A binder for this site on RhaS, the L-rhamnose operon regulatory protein of Enterobacteriaceae, faces a problem of mixed chemistry. The largely helical surface sets greasy leucines, isoleucines and methionines beside charged side chains, and burying a charge without a partner is costly. The starting design is a 63-residue minibinder with two helices joined by a loop. All structures and outcomes here are computed from models of the interface, and none is measured.

Target sequence: MDIGEDERFQPAVASSGINSAALSEEILCAAERLLDVMERPLDARILGKQIIREMLYYVLTGPCGGALLALVSRQTHFSLISRVLKRIESQYTENLSVDRLAAEANMSVSAFHHNFKSVTSTSPLQYLKSYRLHKARMLMIHDGMKASAAAMRVGYESASQFSREFKRYFGMTPGEDAARIRTIQGM

Starting binder: SLTEAFIEAIYKLYIQFPKLDDEGADFLFDDDGEGFTEELEEIVSRFRSSLSDLRKEIEKLRQ

The two are predicted to dock like this:
């Protein structure tokens, strides 16, 4: 998902007059001081964080505090989904359920699907499938593993299902892909 | 919106600047310690652009 796309559809809260009045002169002055300080790295190191905290304080205590809190909440969802991605990467050979992953992210299944797709542009099950397929491909390329053995190693119960999904994802069967890679590398 | 974009720029600066408090915060500066990393410079550039956009909008409202 493109992060910056949705501002175009409901801009009424973001109309220019309200936006200008919502950012106090204290914030604008602090922003200008920060830019001056950033021209000198030692000054930035010492003073930069203080000025940024000043700006955040004025935003939080002013009319735009809700916008900042919404932004922080969105970043929290990214962190929770990142933890789930690490779980998938460490345990992809196991039978991972969407219910269990959603619970680990402290989300309903519906919210989990929505946030996972927002972060990764794919569904949790498709992400797991793609991760398994890439790992199997690496086993065939680097370790010389046969396709059926690689399929079982990454958690597929059926070599035929593996081959079908591999072709769907990479555009060729596991055997064709391995032969192609050996031709390129055997030069 | 311009206001929301500016608030986001402030928040991104805040996230990066906590790293300047560590004893090893030199990763935000180049090897000579005289400039910033590319990551911080990009964030500062976006912040500057967002402030400039806000100033242009404020100037329009005064006319």
């Amino acid at each position: 998902m493109d992060i910056g796309e949705d501002e175009r559809f409901q801009p009424a809260v973001a109309s220019s007059g309200i936006n200008s009045a919502a950012l106090s002169e204290e914030i604008l002055c602090a922003a200008e001081r920060l830019l001056d300080v950033m021209e000198r790295p030692l000054d930035a190191r010492i003073l930069g964080k203080q000025i940024i905290r000043e700006m955040l304080y004025y935003v939080l205590t002013g009319p735009c505090g809700g916008a900042l809190l919404a932004l922080v909440s969105r970043q929290t969802h990214f962190s929770l989904i990142s933890r789930v991605l690490k779980r998938i990467e460490s345990q992809y050979t196991e039978n991972l359920s969407v219910d269990r992953l959603a619970a680990e992210a402290n989300m309903s299944v519906s919210a989990f699907h929505h946030n996972f797709k927002s972060v990764t542009s794919t569904s949790p099950l498709q992400y797991l499938k793609s991760y398994r397929l890439h790992k199997a491909r690496m086993l065939m390329i680097h370790d010389g593993m046969k396709a059926s053995a690689a399929a079982m190693r990454v958690g597929y119960e059926s070599a035929s299902q593996f081959s079908r999904e591999f072709k769907r994802y990479f555009g060729m069967t596991p055997g064709e892909d391995a032969a192609r890679i050996r031709t390129i590398q055997g030069m | 919106s311009l206001t929301e974009a500016f608030i986001e720029a402030i928040y991104k600066l805040y996230i990066q600047f906590p790293k300047l408090d560590d004893e090893g915060a030199d990763f935000l500066f180049d090897d000579d310690g005289e400039g910033f990393t590319e990551e911080l410079e990009e964030i500062v550039s976006r912040f500057r652009s967002s402030l400039s956009d806000l100033r242009k909008e404020i100037e329009k409202l005064r006319q």

## Trial 1: Both helices and the loop

Problem: What happens when the binder takes L20→N in helix 1, E34→A in the loop and L61→M in helix 2?

Solution: The variant ranks about the same, and the start remains the working design. L20 and E34 only graze target R45 and P41, respectively, and their replacements make no lasting contact. Position 61 brushes target S20 either way. These positions seem peripheral, and even the loss of binder L13's packing on target I52 brings no evident penalty.

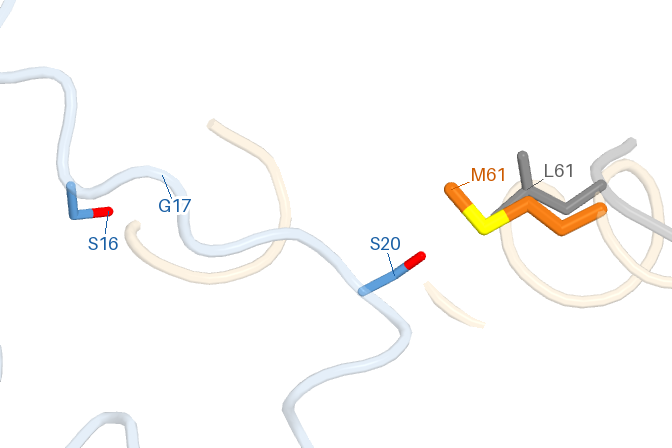
L61→M near target S16, G17 and S20, with the old side chain gray, the new one orange and target residues blue. Each close-up shows one of several predicted models, with close polar atoms joined by dashes; some don't hold up in repeat predictions, and the text doesn't count them.

## Trial 2: Positions 1, 36 and 61

Problem: How does the binder fare with S1→G at its tip, F36→I in the loop and L61→K?

Solution: The ranking is essentially unchanged, so nothing is kept. F36 lies against target M38, P41 and A44, whereas the smaller isoleucine only skims M38. Positions 1 and 61 remain marginal. New packing elsewhere, of binder T3 on target I18 and binder L20 on target R45 and I46, may offset the loss.

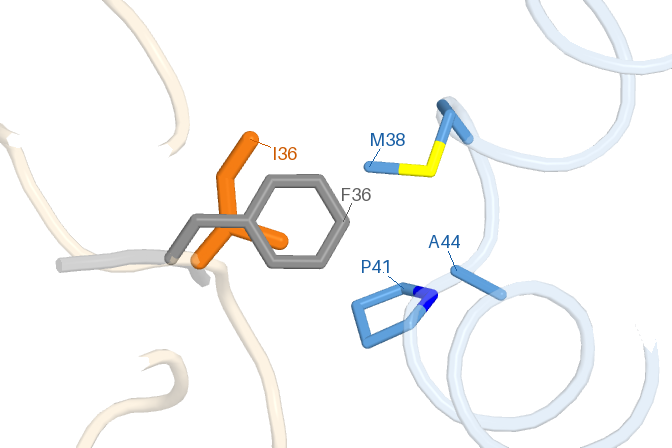
F36→I beside target M38, P41 and A44.

## Trial 3: A phenylalanine on each helix

Problem: What follows from F17→L in helix 1 together with F47→H in helix 2?

Solution: The pair ranks far worse and is dropped, with no reliable placement on the target. In the working design, F17 rests on target M38, G48, K49 and I52, while F47 covers A31, L34, L35 and M55. Leucine lacks the broad ring, and histidine brings polar nitrogens to a greasy patch. Either could be responsible.

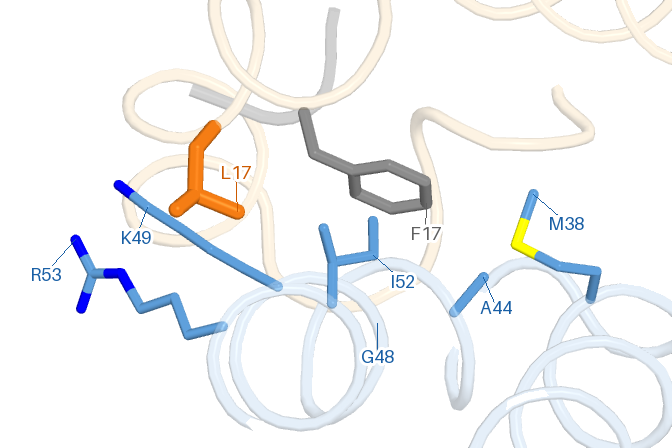
F17→L near target M38, G48, K49 and I52, with the variant laid onto the earlier pose.

## Trial 4: Prolines and a leucine

Problem: What do the loop swaps G35→P and F36→L do alongside L61→P?

Solution: By the score this is a tie, and the working design stands. None of the new residues holds a steady contact. Binder F29 shifts from target P41 to M38, while binder L13 loses target I52 and F17 loses M38. F29 may partly stand in for the missing ring, but the contacts do not explain why so many losses are tolerated.

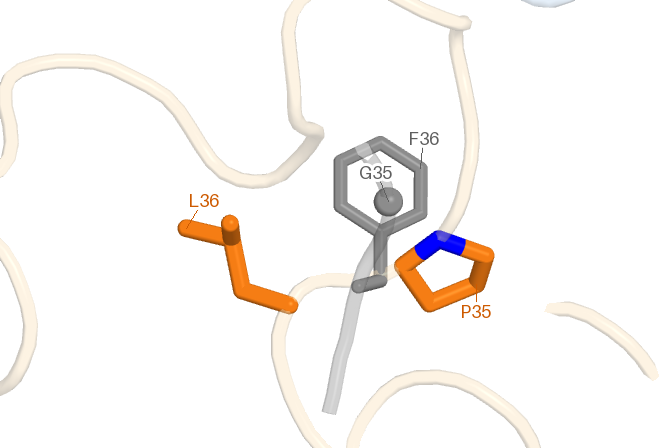
F36→L and G35→P, with the old binder laid onto the new pose and no target residue close enough to draw.

## Trial 5: Positions 6, 18 and 55

Problem: How do F6→L and P18→E in helix 1 combine with R55→L in helix 2?

Solution: This combination ranks better and becomes the working design. P18 hardly reaches target K49, but glutamate forms a salt bridge with it and also suits a helix better than proline does. Binder A25 gains packing on target R45.

The other swaps give up contacts. L6 keeps target L23 but loses I27 and A31, and L55 trades a salt bridge with target E32 for a light touch on L28. E18 is thus a plausible source of the gain, though it is not tested alone.

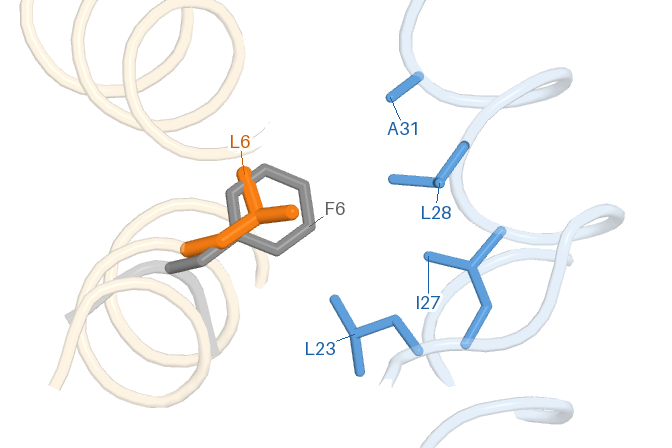
F6→L beside target L23, I27, L28 and A31.

## Trial 6: Aromatic rings at 6 and 36

Problem: What comes of reversing one swap with L6→F while making F36→Y in the loop?

Solution: The result is superior by the score, and both swaps carry forward. F6 again spans target L23, I27 and A31. Y36 preserves the ring's packing on target M38, P41 and A44 and adds a hydrogen bond to the backbone of M38. Fuller nonpolar coverage and a partnered hydroxyl could each help, and their shares cannot be separated.

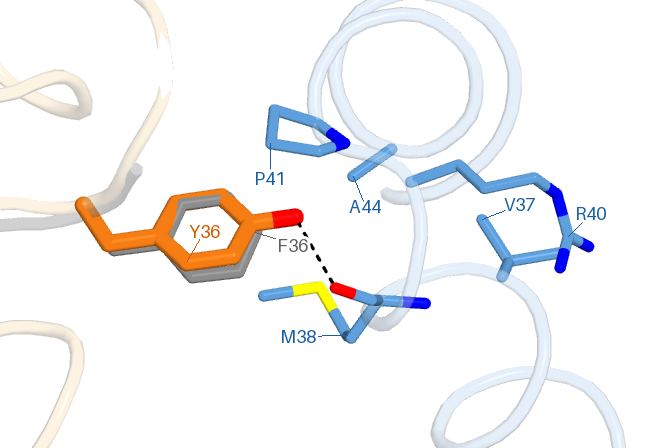
F36→Y among target V37, M38, R40, P41 and A44.

## Trial 7: Two rings on helix 1

Problem: How does the binder respond to Y11→H with F17→Y?

Solution: It ranks far worse, without a dependable pose, and both swaps are discarded. Y11 ordinarily lies across target L71, V72 and Q75, which a smaller, more polar histidine may cover poorly. Tyrosine at 17 adds a hydroxyl to a ring that sits close against target G48 and I52. The loss cannot be assigned to one swap.

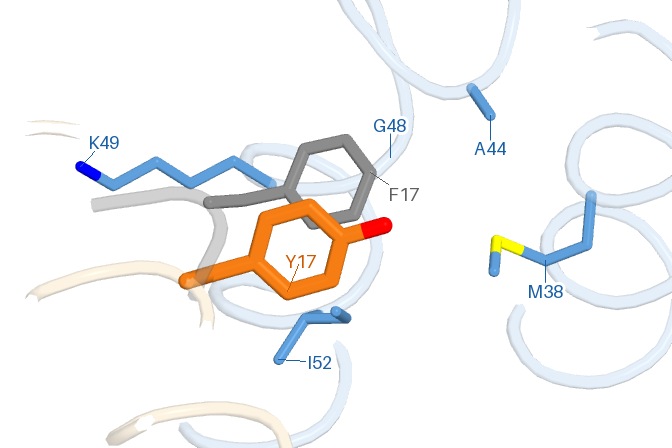
F17→Y near target M38, A44, G48, K49 and I52.

## Trial 8: In and near the loop

Problem: What is the effect of L20→A in helix 1 with F29→I and E34→D in the loop?

Solution: The variant ranks level with the working design and is not adopted. A20 gives up leucine's packing on target R45. F29 packs against target P41 and R45, while isoleucine merely grazes P41, as either acid at 34 does. These nonpolar contacts around R45 appear to contribute little.

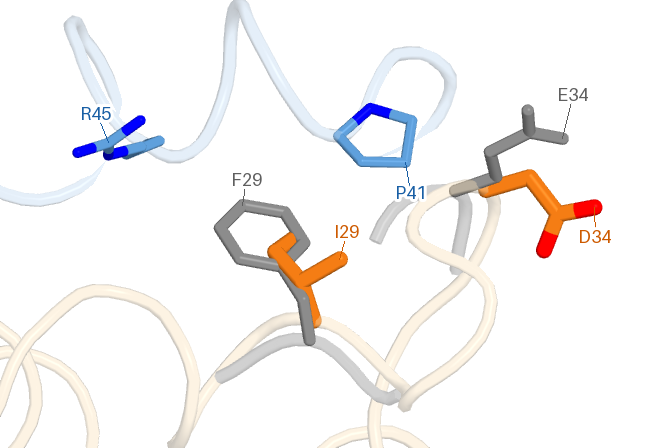
F29→I and E34→D near target P41 and R45.

## Trial 9: An acid and a leucine

Problem: Where does D21→E in helix 1, paired with L51→H in helix 2, leave the binder?

Solution: Far inferior by the score, the variant has no trustworthy pose and is set aside. D21 forms a salt bridge with target K49, and glutamate keeps the charge but changes its reach. L51 packs on target A31, a nonpolar spot that may suit histidine poorly. Both explanations remain inferences.

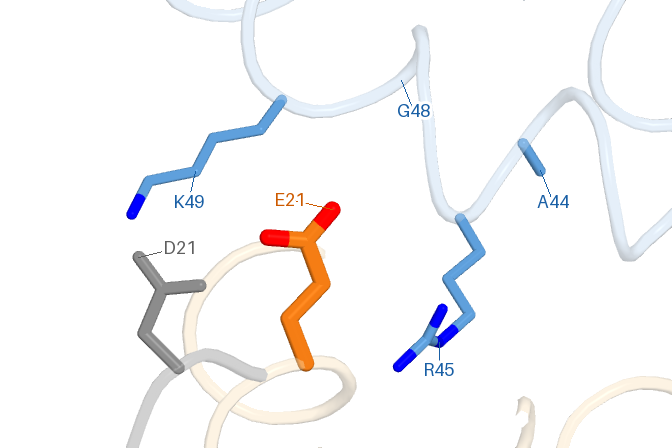
D21→E near target A44, R45, G48 and K49, with the variant laid onto the earlier pose.

## Trial 10: Positions 17, 18 and 36

Problem: What if the binder takes F17→Y, E18→A and Y36→F together?

Solution: It ranks worse, so the working design stays. Y17 keeps the old packing and adds target A44, including a backbone hydrogen bond. Binder F29 also gains target A44, and binder V44 gains M38. However, A18 loses the salt bridges that E18 now makes with target K49 and R53, and F36 loses the hydrogen bond to M38. Those losses may outweigh the gains, or Y17 may itself be unfavorable.

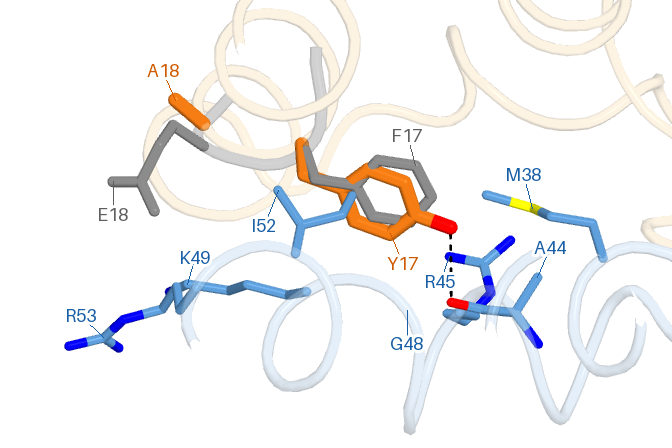
F17→Y and E18→A near target A44, G48, K49, I52 and R53.

## Trial 11: Methionines on helix 1

Problem: How do F6→M and L13→M perform together?

Solution: They rank far worse and are rejected, with the binder's placement left uncertain. F6 covers target L23, I27 and A31, and L13 meets I52. Methionine is greasy but flexible, and may hold these surfaces less well. Since leucine at 6 is tolerated in trial 5, loss of the ring alone is an incomplete explanation.

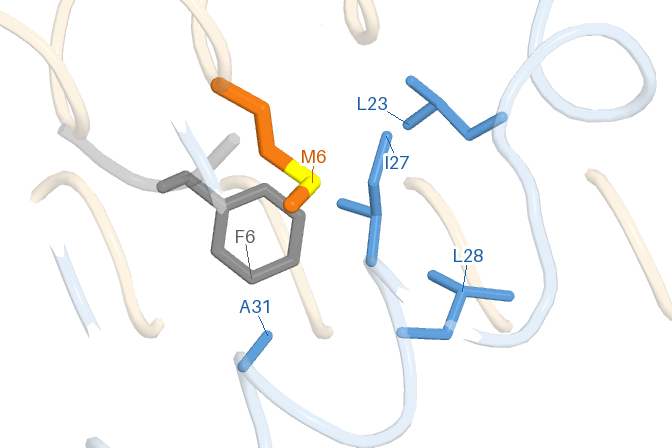
F6→M beside target L23, I27, L28 and A31.

## Trial 12: Positions 17, 21 and 58

Problem: What results from F17→Y and D21→M in helix 1 with I58→L in helix 2?

Solution: The ranking is far worse, no convincing pose emerges, and none is kept. Methionine cannot replace D21's salt bridge to target K49, and leucine reshapes a side chain that packs on target S20. Y17 allows a pose in trial 10, so its companions probably contribute here.

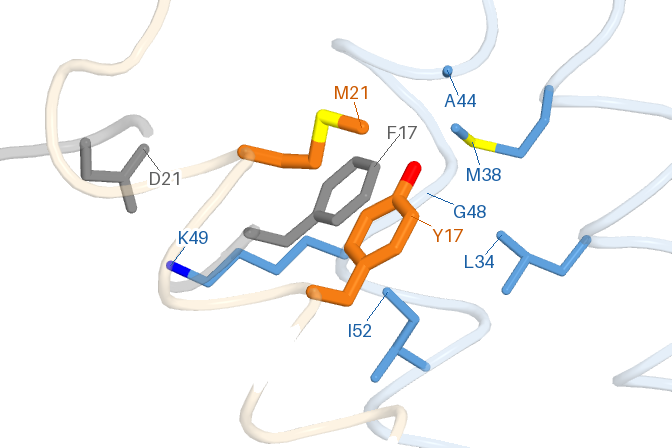
F17→Y and D21→M near target M38, G48, K49 and I52, with the variant laid onto the earlier pose.

## Trial 13: The start of helix 1

Problem: What happens when L2→F enlarges one binder side chain and I7→V shortens another?

Solution: The variant is inferior by the score and is passed over. L2 packs on target I18, but phenylalanine finds no steady contact. V7 retains target V59 and L68 while losing C64. Both swaps reduce packing, suggesting that shape matters here as well as greasiness.

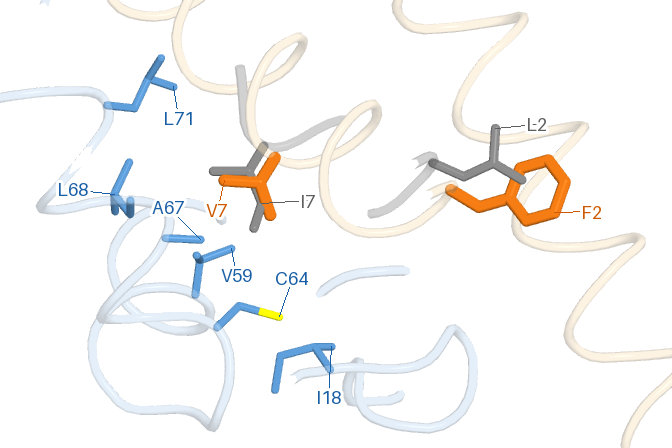
I7→V and L2→F near target I18, V59, C64 and L68.

## Trial 14: Positions 17 and 55

Problem: How does F17→Y fare alongside L55→I in helix 2?

Solution: This pairing ranks worse and is not retained. Y17 again hydrogen-bonds to the backbone of target A44, but loses M38. L55, by now packed on target L28, gives way to an isoleucine that only brushes E32, and binder L54 loses target L23. The added hydrogen bond apparently does not make up for the lost packing.

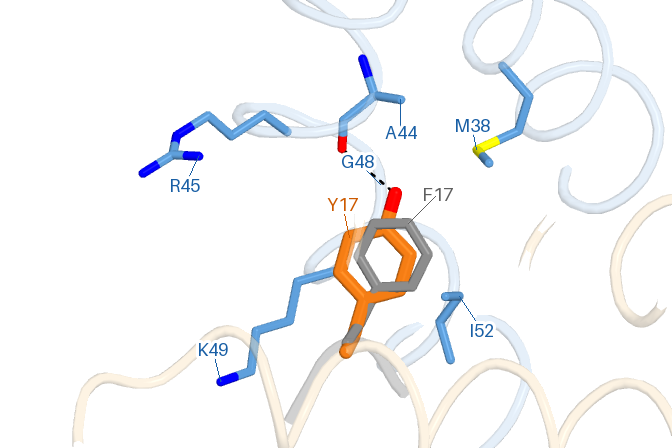
F17→Y among target M38, A44, R45, G48, K49 and I52.

## Trial 15: Positions 20, 25 and 51

Problem: What do L20→A in helix 1, A25→E in the loop and L51→F in helix 2 do together?

Solution: The variant ranks better, and all three swaps enter the working design. L51 packs on target A31, whereas phenylalanine extends across L28, A31, E32 and L35. Binder E25 turns alanine's faint touch on target R45 into packing and a salt bridge. A20 lets go of R45, as it does without evident harm in trial 8, and binder F17 loses target M38. The new ring and charge pair are the likely contributors, though neither is isolated.

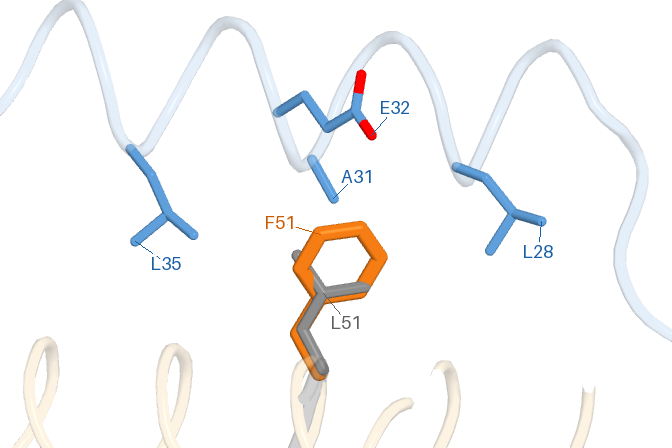
L51→F against target L28, A31, E32 and L35.

## What the target wants

The best design comes from trial 15 and ranks far better than the start, with a confidently predicted interface. It carries P18→E, L20→A, A25→E, F36→Y, L51→F and R55→L.

Final binder: SLTEAFIEAIYKLYIQFEKADDEGEDFLFDDDGEGYTEELEEIVSRFRSSFSDLLKEIEKLRQ

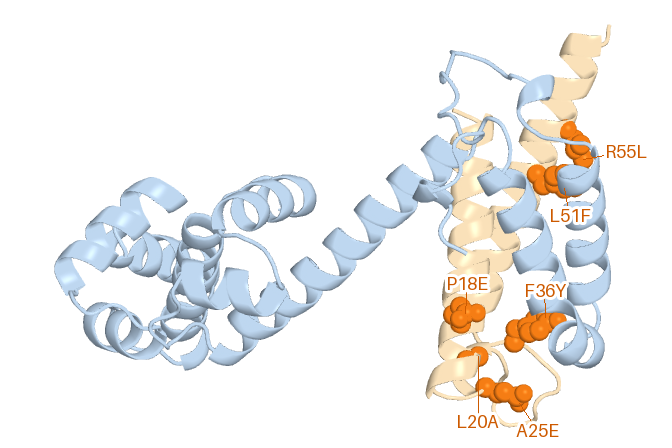
The final complex, with the target pale blue, the binder pale orange and side chains that differ from the start as orange spheres.

The predictions favor broad nonpolar coverage from both helices. On helix 1, binder F6 covers target L23, I27 and A31, I7 reaches V59, C64 and L68, and Y11 lies on L71, V72 and Q75. Binder I10, L13, Y14 and F17 cover the stretch from target G48 to L56. On helix 2, the rings of F47 and F51 share the patch around target A31 and L35.

They also favor acids facing the target's basic residues: binder E18 with K49 and R53, D21 with K49, and binder E25 with R45. In the loop, tyrosine at 36 offers both packing and a hydrogen bond to the backbone of target M38. Binder positions 1, 20, 29, 34 and 61 appear more permissive.

The modelled outcomes argue against histidine at binder positions 11, 47 or 51, methionine at both 6 and 13, shortening I7 or replacing D21. Every variant that replaces F17 also ranks lower, even when tyrosine adds a hydrogen bond. Because swaps always come in groups, each preference is an inference rather than a measure of one residue's worth.